# Mutating a nanobody against a bacterial DUF3126 protein

The starting design is a nanobody that meets its target, a bacterial DUF3126 domain-containing protein, mainly through CDR1 and CDR2. All structures and binding outcomes here come from computation, not experiment.

Target: MSQAQAKLKMTGEESSKIQKFLEKTLKTPGLALRARPQAADSVEVLVNGEYVGLIHKDLDEGETSYIFTMTILDIDLDE

Starting nanobody: QVQLVESGGGLVQPGRSLRLSCAASGYSISYLAMAWYRQAPGKQRELVASIFEDGIIKYADSVKGRFTISRDNGKNTVYLQMNSLKPEDTAVYYCNVNGGRYWGQGTQVTVSS

A model of the two together, with the target as the first chain:
Amino acid sequence: MSQAQAKLKMTGEESSKIQKFLEKTLKTPGLALRARPQAADSVEVLVNGEYVGLIHKDLDEGETSYIFTMTILDIDLDE
Amino acid sequence: QVQLVESGGGLVQPGRSLRLSCAASGYSISYLAMAWYRQAPGKQRELVASIFEDGIIKYADSVKGRFTISRDNGKNTVYLQMNSLKPEDTAVYYCNVNGGRYWGQGTQVTVSS
């Protein structure tokens, strides 16, 4: 693991803070984050046990951010 | 309406190989997590392999080193290469999008001497 990759590792403390932020912001108490040891710069996002997307840690010129990506299919919009 | 169509199953002897295909229609799989599940008679469906939208792959412990999941976005298809097949791999195999509620009819894999 390179030093750059080590800086991108998502720590348990970071994951806990991100989870609390998302639960509060999205008002979604069933939200959970699941670690990926083979891709430690990311975590899986689950809602009530169902996979909904990924969060990747990003480091750009010393600035850290976390990018949540969730794909919504056109069929998901049919109610 | 969208569909997932599994194919490539069959009856094979232990130690042989099969390659399963899962063709998606109605949407692109490029930005989706895709997975293979299997269900043996009288058992619950179990996750076999996943390939995530960022390319990360997971396998069930029972198939590690024997099965390989892959994706061809140009053909909108996910594959499961199953090597060194064992009788306990006998099941109906389903592909699935993001662990969702849509299940195709599956493809039967039977490993028997």

Numbering runs sequentially along each chain, not by an antibody scheme. CDR2 lies across the target's strands and an adjoining loop, forming salt bridges with target Arg36 and Glu44. All three CDRs touch target Tyr51, and CDR1 also reaches target Thr71 and Leu73. Each variant is compared with the parent sequence, the best design so far.

## A33R + E53D

Binder Ala33 touches target Tyr51, while Glu53 hydrogen-bonds to it and packs against target Leu54. What do a longer base and a shorter acid do?

Prediction: The modelled interface deteriorates. Both still touch Tyr51, but Asp53 no longer reaches Leu54, and binder Lys58 loses its salt bridge to target Glu44. Either mutation could be responsible.

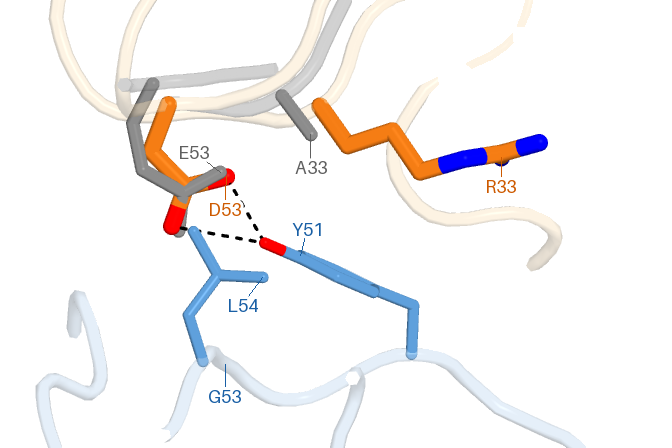
A33R + E53D near target Tyr51 and Leu54, with old side chains gray, new ones orange and target residues blue. Dashes in these pictures mark polar contacts in a single prediction; the text follows the consensus of the predictions, so the two can differ.

## F52Q + D54G

In CDR2, Phe52 rests on target Glu44 and Tyr51, and Asp54 bonds to target Arg36 and His56. Can glutamine and glycine stand in?

Prediction: A large predicted loss, with no reliable pose. Removing an aromatic ring and a charged anchor together probably leaves CDR2 too little to hold.

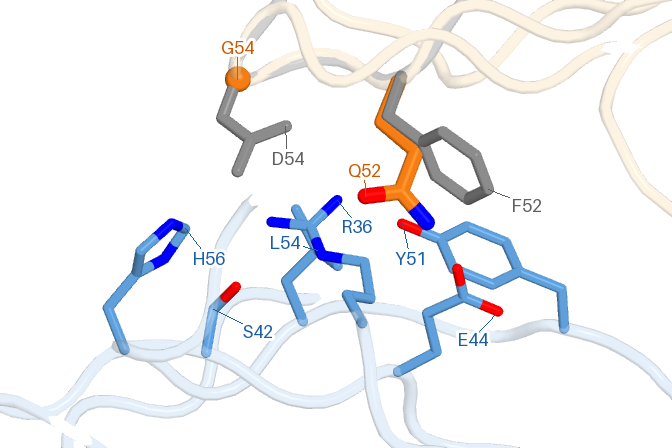
F52Q + D54G, overlaid on the parent's pose, near target Arg36, Tyr51 and His56.

## Y31I + I56Y

In CDR1, Tyr31 hydrogen-bonds through its backbone to target Thr71; in CDR2, Ile56 touches target Arg36 and Ala39. What if they trade side chains?

Prediction: The modelled interface improves, and this becomes the parent sequence. Ile31 keeps the backbone bond and packs against Thr71, while Tyr56 adds packing and a hydrogen bond at target Gln38. Either closer fit could explain the gain.

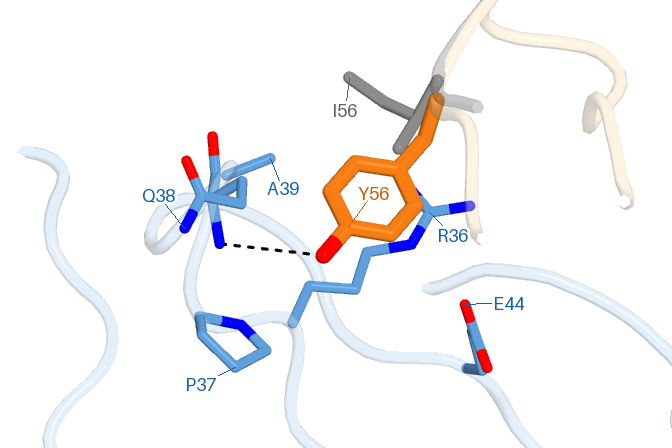
I56Y beside target Arg36, Gln38 and Ala39.

## Y102H

Tyr102 in CDR3 touches target Ile75 and hydrogen-bonds to target Asp76. How does a smaller ring fare?

Prediction: The mutation is predicted to be neutral and is not kept. Histidine makes both contacts, suggesting that either polar ring suits this helix.

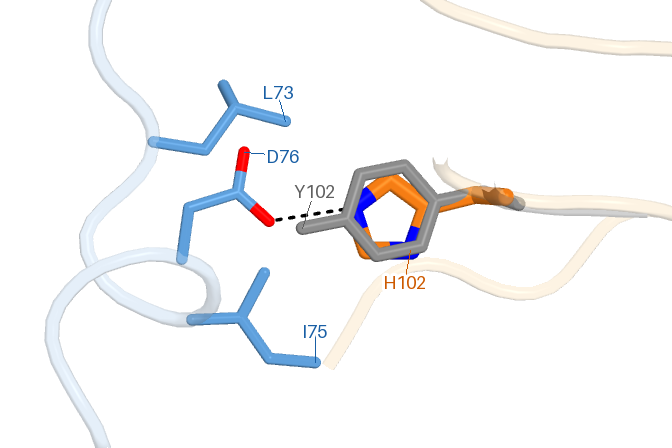
Y102H beside target Ile75 and Asp76.

## Y56G + R101K

Binder Tyr56 covers target Arg36, Gln38 and Ala39, and Arg101 in CDR3 pairs with target Asp76. What follows from glycine and lysine?

Prediction: The modelled interface holds level, so the parent stays. Lys101 preserves the salt bridge, while Gly56 only grazes Arg36. The tyrosine seems dispensable, although new packing elsewhere may compensate.

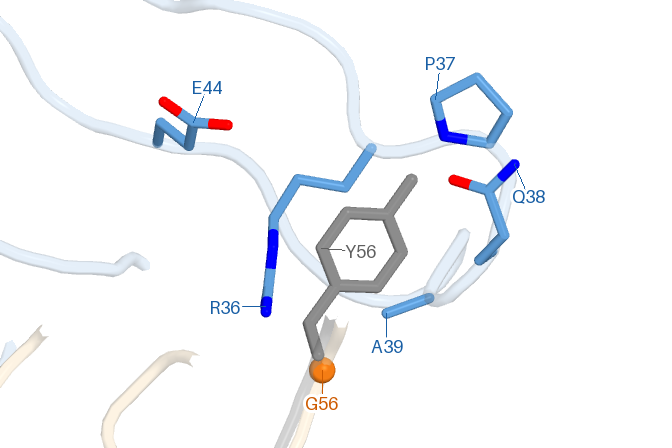
Y56G beside target Arg36, Gln38 and Ala39.

## F52L

Binder Phe52 lies against target Glu44 and Tyr51. Is leucine equivalent?

Prediction: The swap is predicted to impair binding. Leucine touches the same residues, so the contacts alone give no explanation; a flat ring may fit this surface more closely.

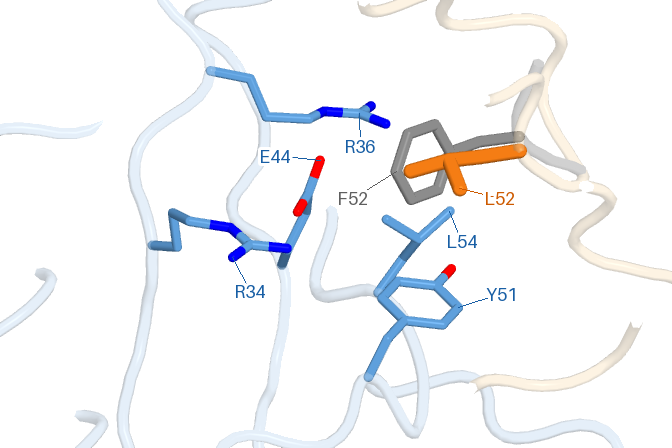
F52L near target Glu44 and Tyr51.

## V97R

Val97 in CDR3 has no consistent contact with the target. What does a long, positive side chain do here?

Prediction: A predicted gain, carried into the parent sequence. Arg97 lays its stem against target Leu73 and forms a salt bridge with target Asp76, which binder Arg101 gives up. Combining packing and charge pairing probably explains the benefit.

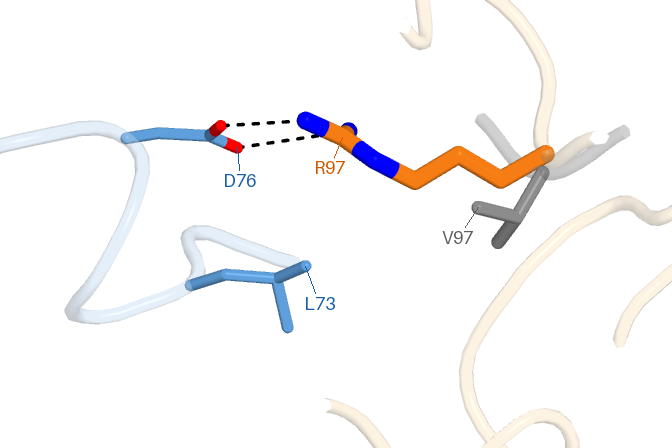
V97R beside target Leu73 and Asp76.

## G100K

Gly100 in CDR3 also lacks a stable target contact. What about lysine here?

Prediction: No clear change is predicted, and glycine stays. Lys100 pairs with target Glu50, but binder Asn98 loses a hydrogen bond to the backbone of target Tyr51, perhaps cancelling the benefit.

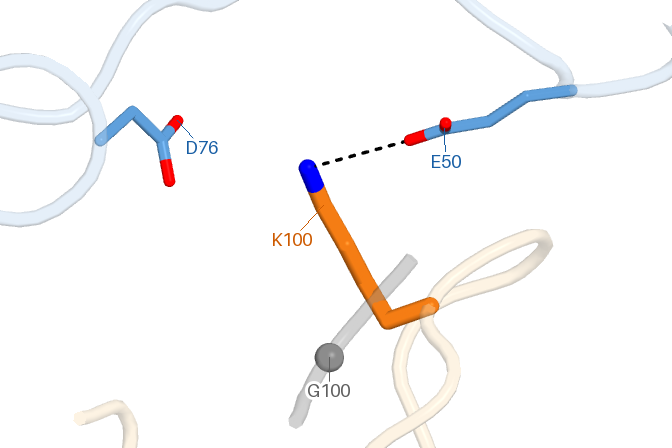
G100K with target Glu50 and Asp76.

## Y56T + R101H

Binder Tyr56 still covers target Arg36, Gln38 and Ala39, while Arg101 now has no regular partner. How do smaller polar residues compare?

Prediction: The pair is predicted to be deleterious. Thr56 hydrogen-bonds to Arg36 but leaves Gln38, His101 finds no partner, and binder Asn98 loses its bond to target Tyr51. Since glycine was tolerated at 56, lost bulk alone is an unlikely cause.

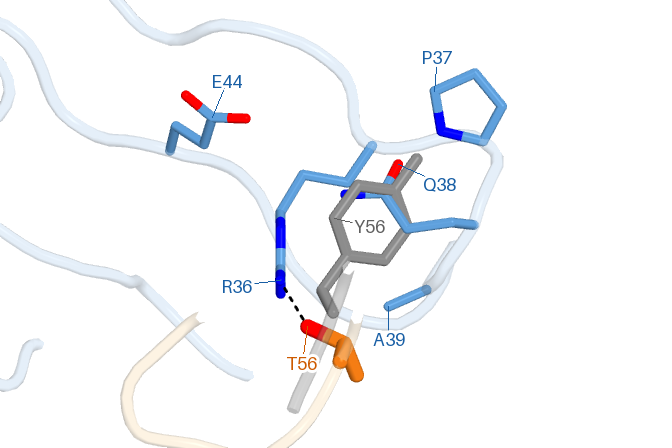
Y56T beside target Arg36, Gln38 and Ala39.

## E53I + D54L

The binder's Glu53 and Asp54 bond to target Tyr51, Arg36 and His56, and both touch target Leu54. Can hydrophobic residues replace them?

Prediction: The modelled interface deteriorates sharply, leaving no credible pose. Neither new side chain can hydrogen-bond, which probably leaves the target's polar groups unsatisfied.

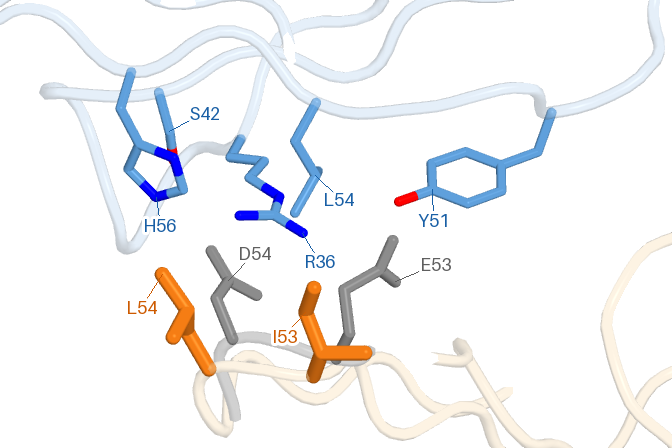
E53I + D54L, overlaid on the parent's pose, near target Arg36, Tyr51 and His56.

## F52L + R101Y

Binder Phe52 contacts target Glu44 and Tyr51, while Arg101 remains unpaired. What does leucine do with a tyrosine added in CDR3?

Prediction: This variant is predicted to impair binding severely, and its placement is uncertain. F52L was already unfavorable alone; Tyr101 may add to the cost, though no contacts show how.

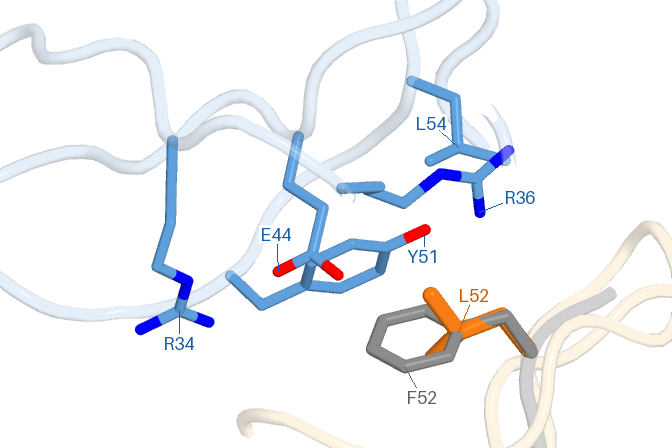
F52L near target Glu44 and Tyr51.

## L32V + A33M

In CDR1, Leu32 touches target Thr71 and Leu73, and Ala33 meets target Tyr51. What if one shrinks and the other grows?

Prediction: The pair is predicted to be beneficial and joins the parent sequence. Val32 retains only Leu73, Met33 rests on Tyr51, and binder Ile31 now reaches Leu73 too. Flexible methionine may cover the ring better, but neither mutation is tested alone.

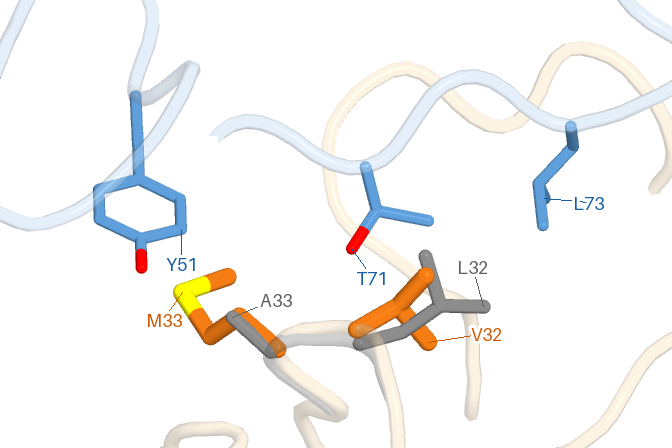
L32V + A33M beside target Tyr51, Thr71 and Leu73.

## R101K

In this parent, binder Arg101 forms a salt bridge with target Glu79. How does lysine compare?

Prediction: The modelled interface is essentially unchanged, and arginine stays. Lys101 hardly reaches Glu79, suggesting that this bridge to the target's last residue contributes little.

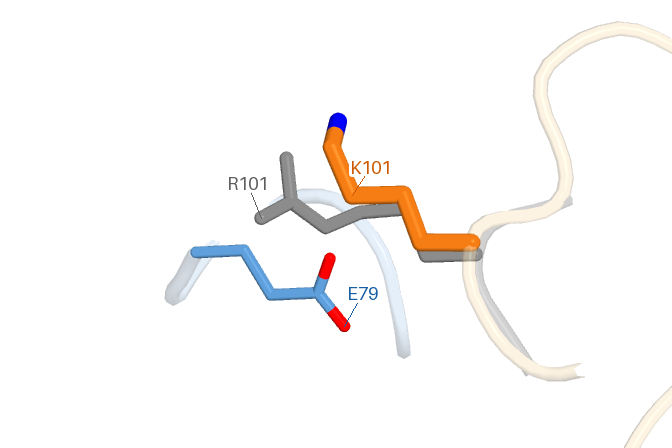
R101K beside target Glu79.

## D54E

Binder Asp54 pairs with target Arg36, packs against target Leu54 and hydrogen-bonds to target His56. Does an extra methylene matter?

Prediction: A predicted loss. Glu54 keeps the salt bridge but loses Leu54 and His56, so the site appears to need aspartate's short reach as well as its charge.

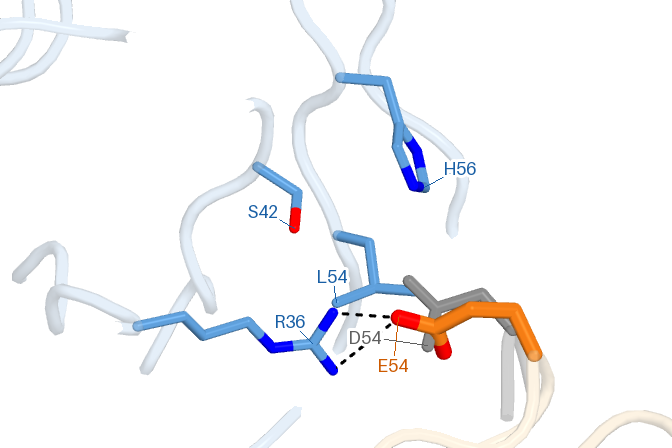
D54E near target Arg36, Leu54 and His56.

## D54N + Y56F

Binder Asp54 bonds to target Arg36 and His56, and Tyr56 lies along the target's Arg36 loop. What happens with two close analogues?

Prediction: The pair is predicted to be strongly deleterious, with no dependable pose. Asparagine cannot form the salt bridge, a plausible cause, although Phe56 may contribute.

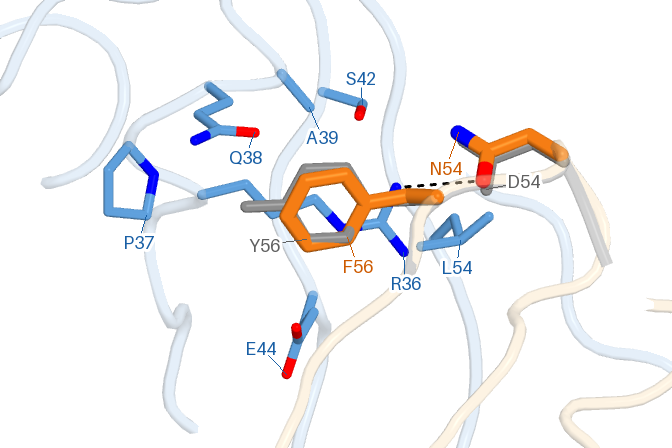
D54N + Y56F near target Arg36, Gln38 and Leu54.

## Y27R + N98Y

Tyr27 in CDR1 touches target Leu73, and Asn98 in CDR3 hydrogen-bonds to the backbone of target Tyr51. How do arginine and tyrosine fit?

Prediction: The modelled interface deteriorates. Arg27 still touches Leu73, and Tyr98 trades the backbone bond for one to target Glu50. Binder Val2 and Ile31 lose contact with target Ile75 and Leu73, respectively, so looser packing may share the blame.

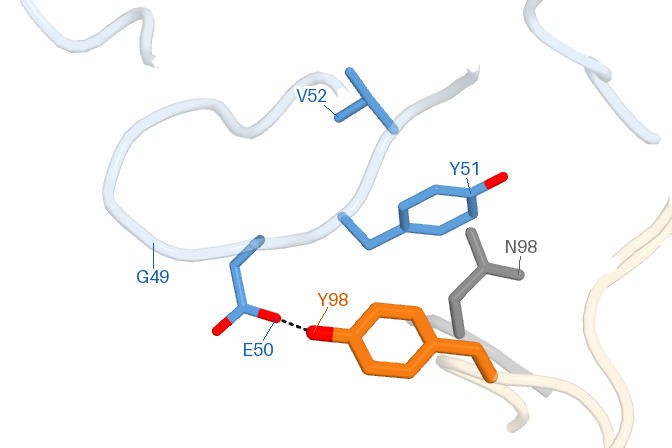
N98Y beside target Glu50 and Tyr51.

## F52M + Y56F

Binder Phe52 sits on target Glu44 and Tyr51, and Tyr56 on target Arg36, Gln38 and Ala39. What do methionine and phenylalanine make of these sites?

Prediction: The pair is predicted to impair binding. Both keep those contacts, and Met52 adds Arg36, so the cause is not evident. Losing the ring at 52 would fit the F52L result.

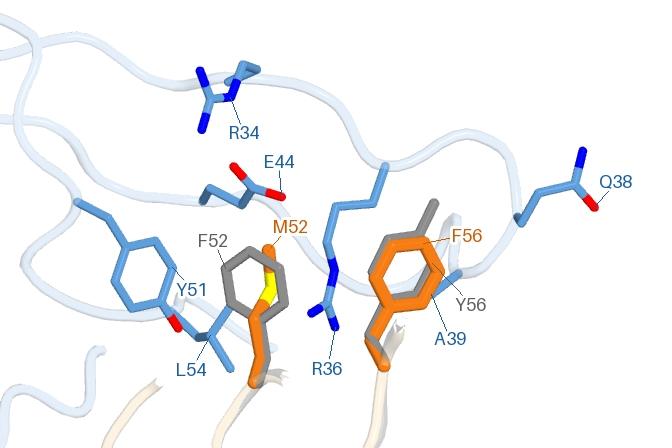
F52M + Y56F near target Arg36, Glu44 and Tyr51.

## The final design

The best design carries Y31I + L32V + A33M + I56Y + V97R. Its interface is confidently modelled, with a large predicted gain over the start.

Final nanobody: QVQLVESGGGLVQPGRSLRLSCAASGYSISIVMMAWYRQAPGKQRELVASIFEDGYIKYADSVKGRFTISRDNGKNTVYLQMNSLKPEDTAVYYCNRNGGRYWGQGTQVTVSS

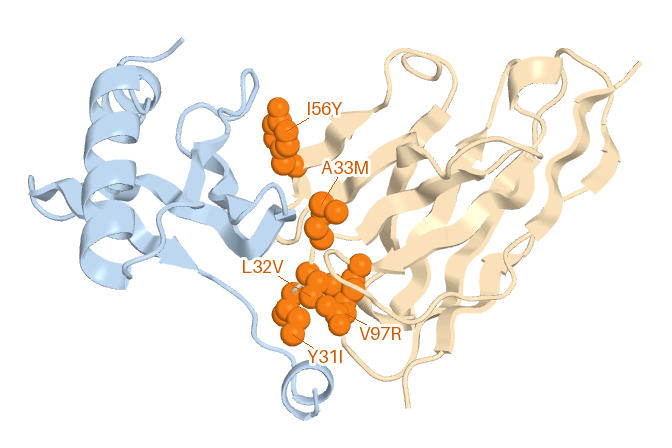
The final complex, with the target pale blue, the binder pale orange and mutated side chains as orange spheres.

## What this target wants

The predictions favor an intact CDR2 core: aromatic Phe52 against target Glu44 and Tyr51, and short, acidic Asp54 bonded to target Arg36 and His56. Glu53 is also worth keeping, though it is only changed in pairs.

Around this core, they favor aliphatic residues at binder positions 31 to 33, covering target Thr71, Leu73 and Tyr51, and arginine at 97, spanning target Leu73 and Asp76. Binder positions 56 and 100 to 102 tolerate some substitutions, and extra salt bridges to target Glu50 or Glu79 bring no clear predicted benefit.

The models argue most clearly against removing the ring at binder position 52, and against lengthening or neutralizing the acid at 54.